The binder covers a largely hydrophobic surface on a DUF6471 domain-containing protein from Comamonadaceae, where helices lie beside an exposed strand edge. The starting 90-residue minibinder pairs a strand with that edge and sets its helices alongside. All structures and outcomes here come from prediction, with nothing measured.

Target: MRTRDSDFYAKHAKALVKDIREQKEVSYKELARKLEPENAHDGDVDVQMLINRVNKGKFSFAFALELLAALGVKSIDIPVPPQKRPKP

Starting binder: GPAIERYRRLGEERYRVPLAAADPEASRRALAEAFRPGVSREEKRRQLREGFPKMSPEAIDILLDSADGGRNPTYEEFAEQVRRLARARQ

In silico complex, binder last:
Amino acid sequence: MRTRDSDFYAKHAKALVKDIREQKEVSYKELARKLEPENAHDGDVDVQMLINRVNKGKFSFAFALELLAALGVKSIDIPVPPQKRPKP
Amino acid sequence: GPAIERYRRLGEERYRVPLAAADPEASRRALAEAFRPGVSREEKRRQLREGFPKMSPEAIDILLDSADGGRNPTYEEFAEQVRRLARARQ
Repeated sequence: MRTRDSDFYAKHAKALVKDIREQKEVSYKELARKLEPENAHDGDVDVQMLINRVNKGKFSFAFALELLAALGVKSIDIPVPPQKRPKP
Repeated sequence: GPAIERYRRLGEERYRVPLAAADPEASRRALAEAFRPGVSREEKRRQLREGFPKMSPEAIDILLDSADGGRNPTYEEFAEQVRRLARARQ
């Protein structure tokens, strides 16, 4: 069972990766090669698998960091949604 | 934009995640090694420091705390832990 807060962060991570990739004009093929440097030498990288993982939006922490590092992002800010005030 | 600026002002150190060195292979290896079954917390910390040399000790501890049972956490789990700690400090 996933909450609304979980959906918020998944959407944020997905949007961040997609927006930065588009702004820097990095193709998914280039991104896949940066993520799989051993395979980039052979030219055999699974671009469709990468596209599917990004569109799914369920990123491991490791995968999110690898994607952002490959896109040259130095740091990210994690947004905090508004909190309801608790009663005493 | 104004929303991004607000998050920076609301506890920038606790909300900011500095990314590791630009070598994705080293980062992937460090995470795979750190989150193997049976790896102690101290060894996890060592592996993550080597693979993510610019990650603060606090961010490493948040990552380890978000990894329930020593599993590699999702981005969502890490972000939820950051939010929880930021709100506890308010």

Each candidate is compared with the parent, the best design so far.

L19A with F78K weakens predicted binding. In the parent, binder L19 rests against target L65, L68 and V73, and binder F78 against target F61 and I78. The candidate cannot be placed reliably, plausibly because one hydrophobic anchor shrinks while the other becomes charged.

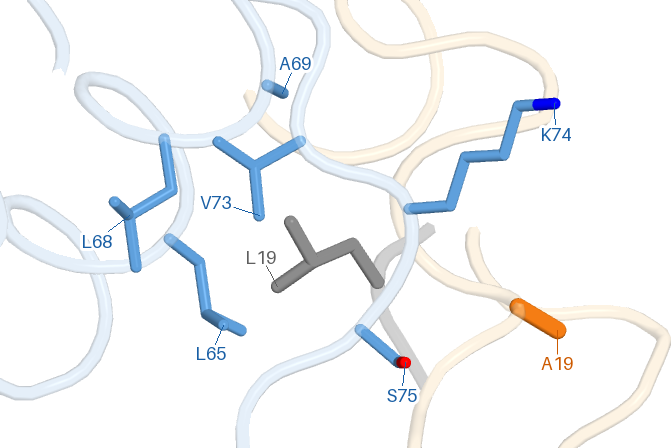
L19A overlaid on the parent's pose near target L65, L68 and V73, with the old side chain gray, the new orange and target residues blue. Throughout, dashed lines are the polar contacts of just the one model drawn; the discussion ignores those that don't recur across predictions.

L63A with F78I seems to hurt modelled binding. Both original side chains touch target F61, and no dependable pose emerges without them. Poorer coverage of that ring is a reasonable guess, though either change could be responsible.

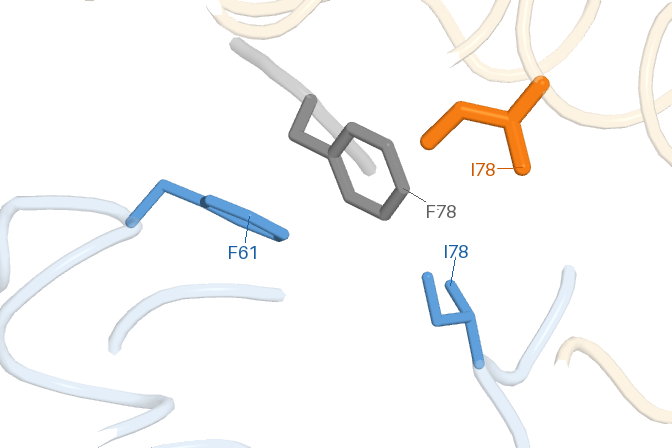
F78I overlaid on the parent's pose, beside target F61 and I78.

R14N with R83A is predicted to make the binder much stickier. Binder N14 meets target D77 and P79, where arginine had no steady partner. Binder A83 trades a salt bridge with target D5 for packing against Y9, and the binder's first helix gains backbone hydrogen bonds involving target D19. Smaller side chains may allow closer seating. Both changes carry forward.

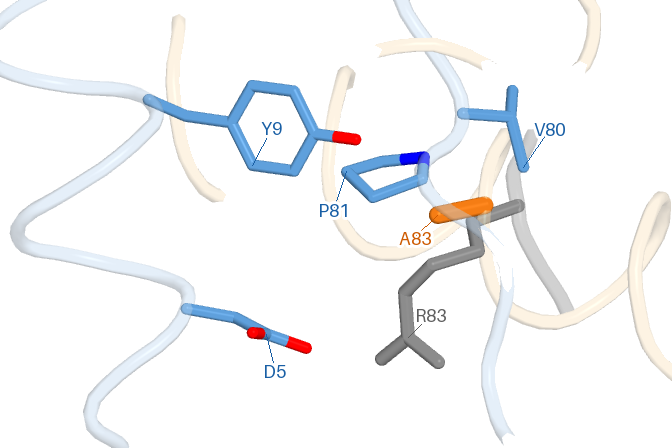
R83A near target D5 and Y9.

With Y75F and E80R, predicted recognition is poorer than the parent's. Binder F75 keeps its packing and backbone bond but lacks the hydroxyl that bonded to target H12. Binder R80 gives up glutamate's contacts with target D5, S6 and Y9. Either loss could matter.

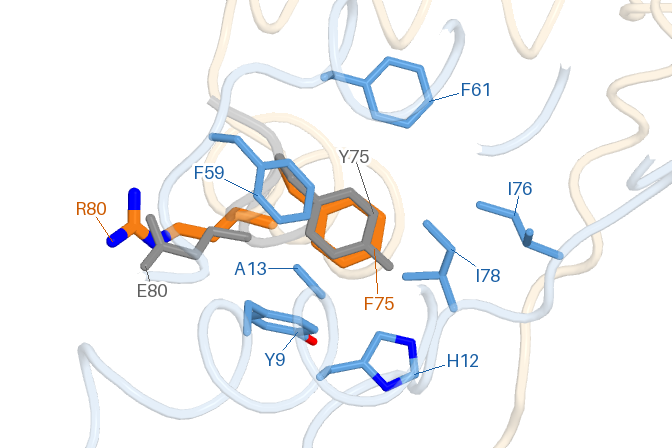
Y75F and E80R with target Y9, H12 and F61.

L10F with E80P greatly weakens computed binding. Binder F10 reaches beyond target F8 to P79, P81 and P82, while binder P80 retains only target Y9. Proline lacks the amide hydrogen a helix needs, so it may cost more than the added packing returns.

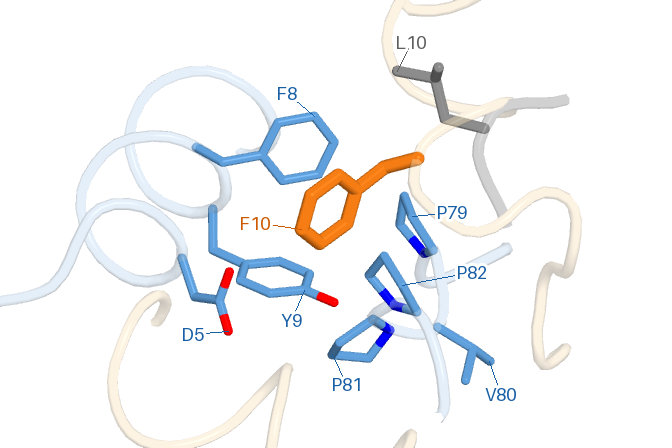
L10F among target F8, P79, P81 and P82.

R16Y with L63I looks very damaging to predicted binding, and the placement becomes uncertain. Tyrosine cannot reproduce binder R16's salt bridge to target D77, and a beta-branched isoleucine may fit poorly in the helix facing target F61.

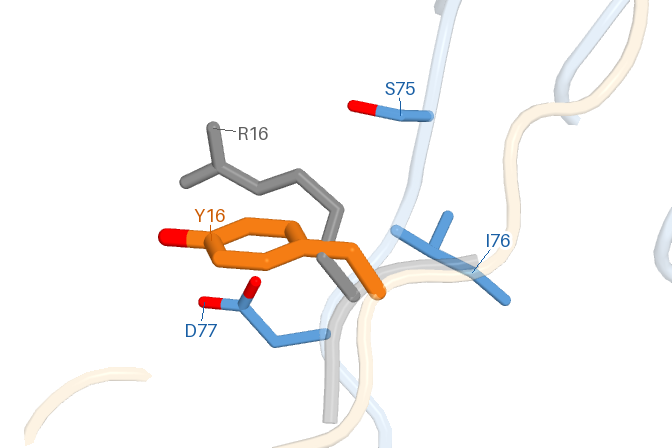
R16Y beside target S75, I76 and D77.

L19I with R28Q leaves the binder about as sticky in the prediction. Binder I19 preserves packing with target L65 and L68 and the backbone bond to K74, suggesting that a similarly sized hydrophobe suffices. Binder position 28 only grazes the target either way. The parent stays.

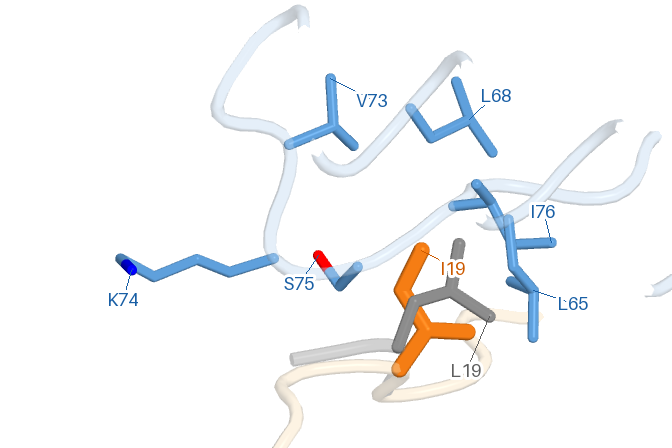
L19I against target L65, L68 and K74.

For Q81F with R87E, computed recognition falls far below the parent's. Binder position 81 has no lasting contact before or after. Binder R87 bridged to target D5 and bonded to the P81 backbone, whereas E87 simply leans on target V80. First-helix contacts with target L16 and D19 also disappear, so the cost may be distributed.

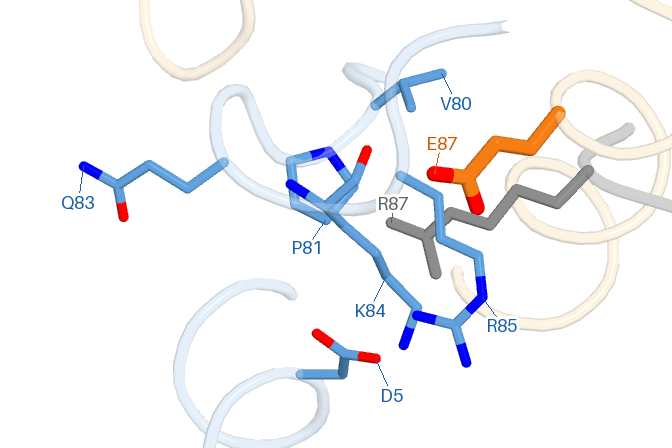
R87E near target D5, V80 and P81.

L31F with L63G sharply weakens predicted binding, leaving no trustworthy pose. Phenylalanine may crowd binder L31's place against target A62 and L65, while glycine removes the side chain touching target F61 and tends to loosen helices.

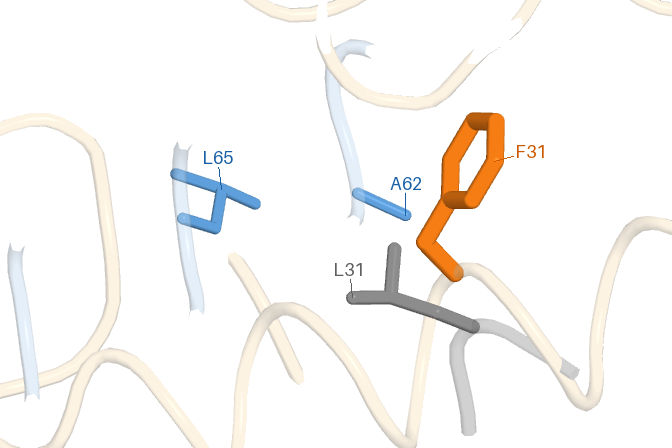
L31F overlaid on the parent's pose, by target A62 and L65.

I4R with R87Q appears to hurt modelled binding. Binder I4 lay against target L16, D19 and I20, but R4 reaches Q23 instead. Binder Q87 touches target V80 and forfeits arginine's bonds to D5 and P81. The two effects cannot be separated.

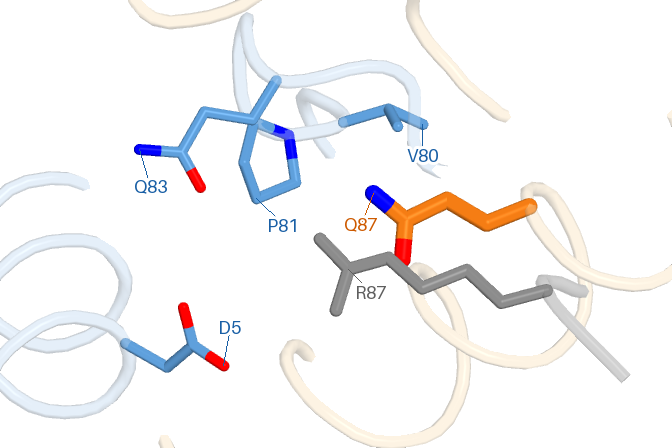
R87Q with target D5, V80 and P81.

Y7L with F78Y makes the binder no more or less sticky, as computed. Binder L7 holds target F8 and H12 while releasing K11 and A15. Binder Y78 still spans target F61 and I78, so the ring apparently tolerates a hydroxyl. Neither change is kept.

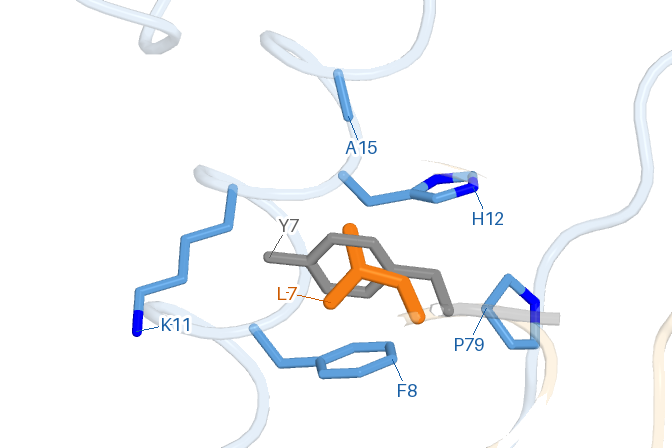
Y7L near target F8, K11, H12 and A15.

In the A3H and T74W candidate, expected recognition is much poorer. Binder A3 had a backbone hydrogen bond with target D19, and binder T74 skimmed target F59, S60 and F61. Larger rings might obstruct both sites, but without a reliable pose that is conjecture.

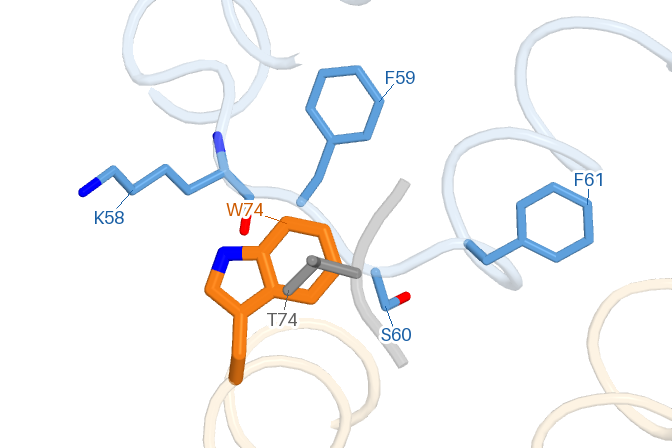
T74W overlaid on the parent's pose near target F59, S60 and F61.

R28K with F78L substantially weakens modelled binding. Binder position 28 remains marginal, while binder L78 keeps target F61 but loses I78. Given the tolerated tyrosine, this suggests a preference for an aromatic ring, though lysine may contribute.

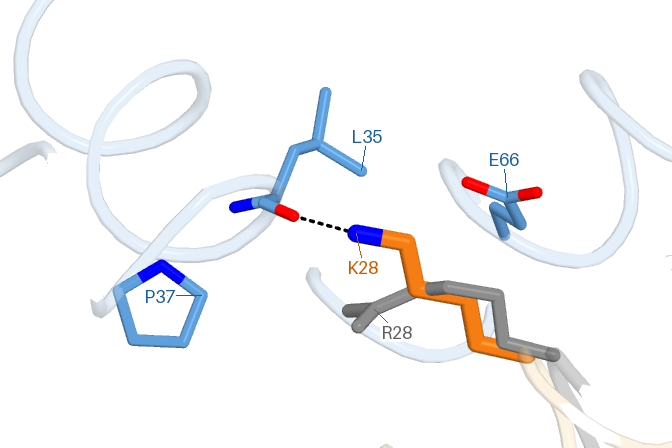
R28K near target L35, P37 and E66.

A20E with P73I seems to help predicted binding, and both changes are kept. Binder E20 and I73 retain the backbone bonds to target K74 and F61, respectively. Glutamate may complement the lysine's charge, although no salt bridge appears. Elsewhere, binder F35 gains target A62 while binder V17 and F78 lose target I78, so the contacts offer no clear explanation.

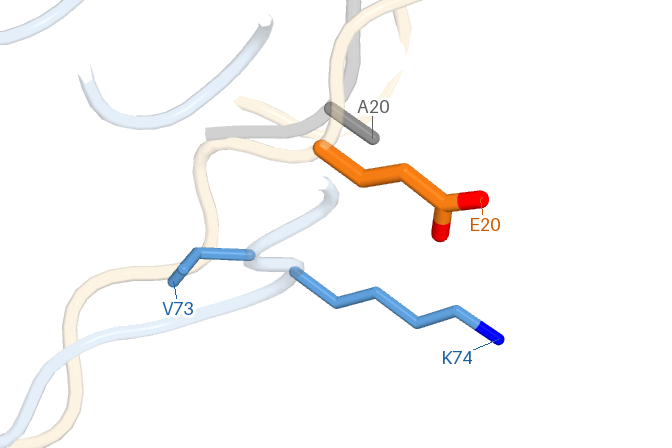
A20E beside target V73 and K74.

E76A with R87E renders the binder stickier in the prediction, giving a new parent. Binder A76 keeps target Y9 but drops S6 and A10, and binder E87 loses target P81 and Q83, only brushing V80. Meanwhile, binder R6 gains salt bridges to target D19 and E22, which may compensate. R87E appeared earlier in a much poorer candidate, so its companion change or the background apparently matters.

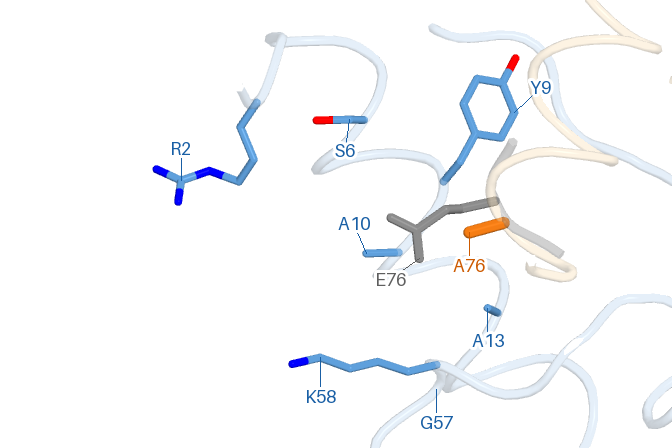
E76A near target S6, Y9 and A10.

With R49Q and E80R, modelled recognition drops below the parent's. Binder position 49 has no steady contact in either form. Binder R80 still touches target Y9 and removes a like-charge pairing with D5, which sounds favorable, so the contacts leave this unexplained.

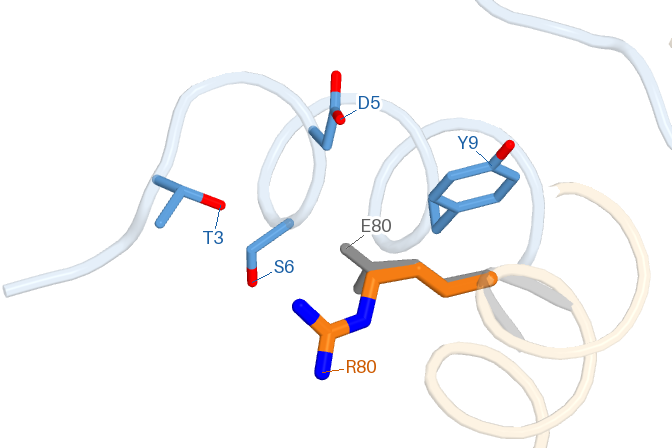
E80R with target D5, S6 and Y9.

Y15F with Q90N weakens expected binding. Binder F15 keeps the backbone bond to target I78 and adds packing with V80, while binder position 90 stays unengaged. Binder F35 and M55 lose target A62 and L65, but other contacts form, and the cause is unclear.

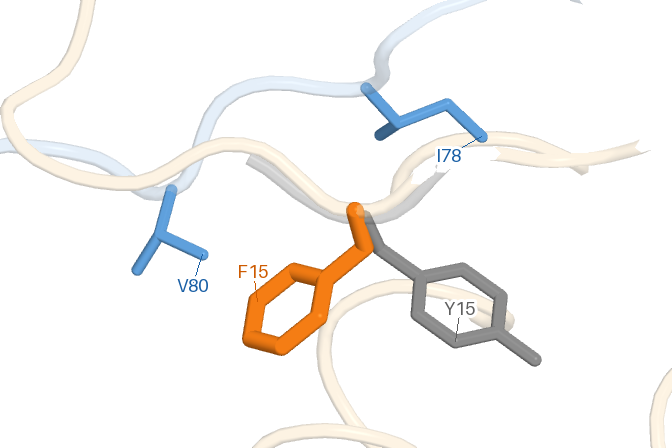
Y15F beside target I78 and V80.

P18N with E80R seems to hurt computed binding badly. Binder position 18 still only skirts target K74 and S75, and binder R80 keeps target Y9. However, binder R6 loses its bridges to target D19 and E22. Removing proline's rigidity might compound a cost from arginine.

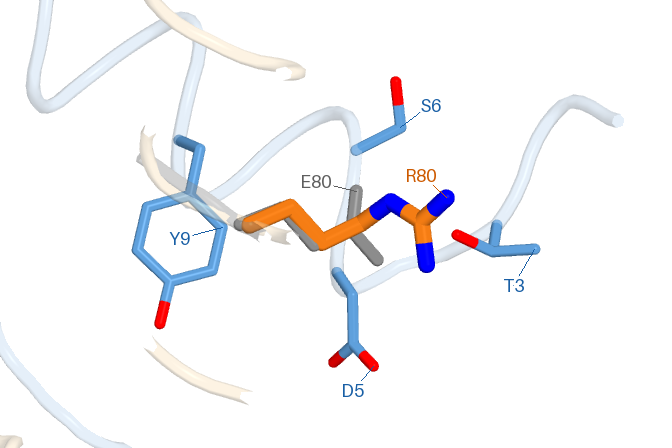
E80R near target T3, D5 and Y9.

The best design carries R14N, A20E, P73I, E76A, R83A and R87E. It has a confidently modelled interface and is predicted to bind far better than the start.

Final binder: GPAIERYRRLGEENYRVPLEAADPEASRRALAEAFRPGVSREEKRRQLREGFPKMSPEAIDILLDSADGGRNITYAEFAEQVARLAEARQ

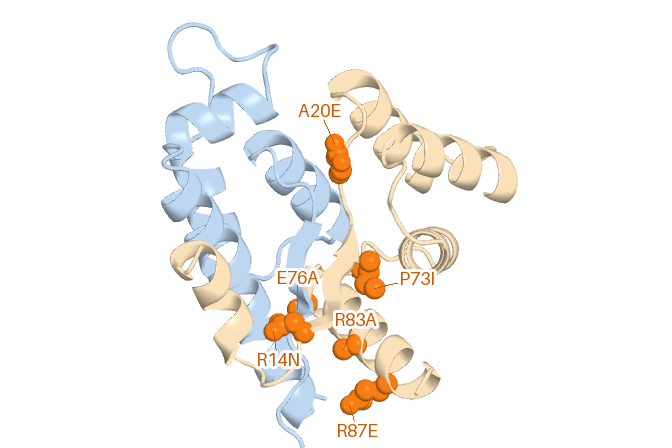
The final complex, with the target pale blue, the binder pale orange and side chains that differ from the start as orange spheres.

The predictions favor a binder whose backbone pairs with the target strand from K74 to V80, using binder positions 13, 15, 17, 19 and 20, and with target F59 and F61, using binder 75 and 73. Around that framework they favor binder leucine or isoleucine at 19, leucine at 63 and an aromatic ring at 78, covering target L65 and F61. The preferred polar links are binder Y75 to target H12, binder R16 to target D77, and binder R6 to target D19 and E22. Alanines at binder 76 and 83 appear to suit target Y9.

Because changes came in pairs, single-position preferences remain inferences. On the binder, the predictions argue against replacing L63, losing the ring at 78, putting arginine or proline at 80, or adding bulk at 3 and 74 together.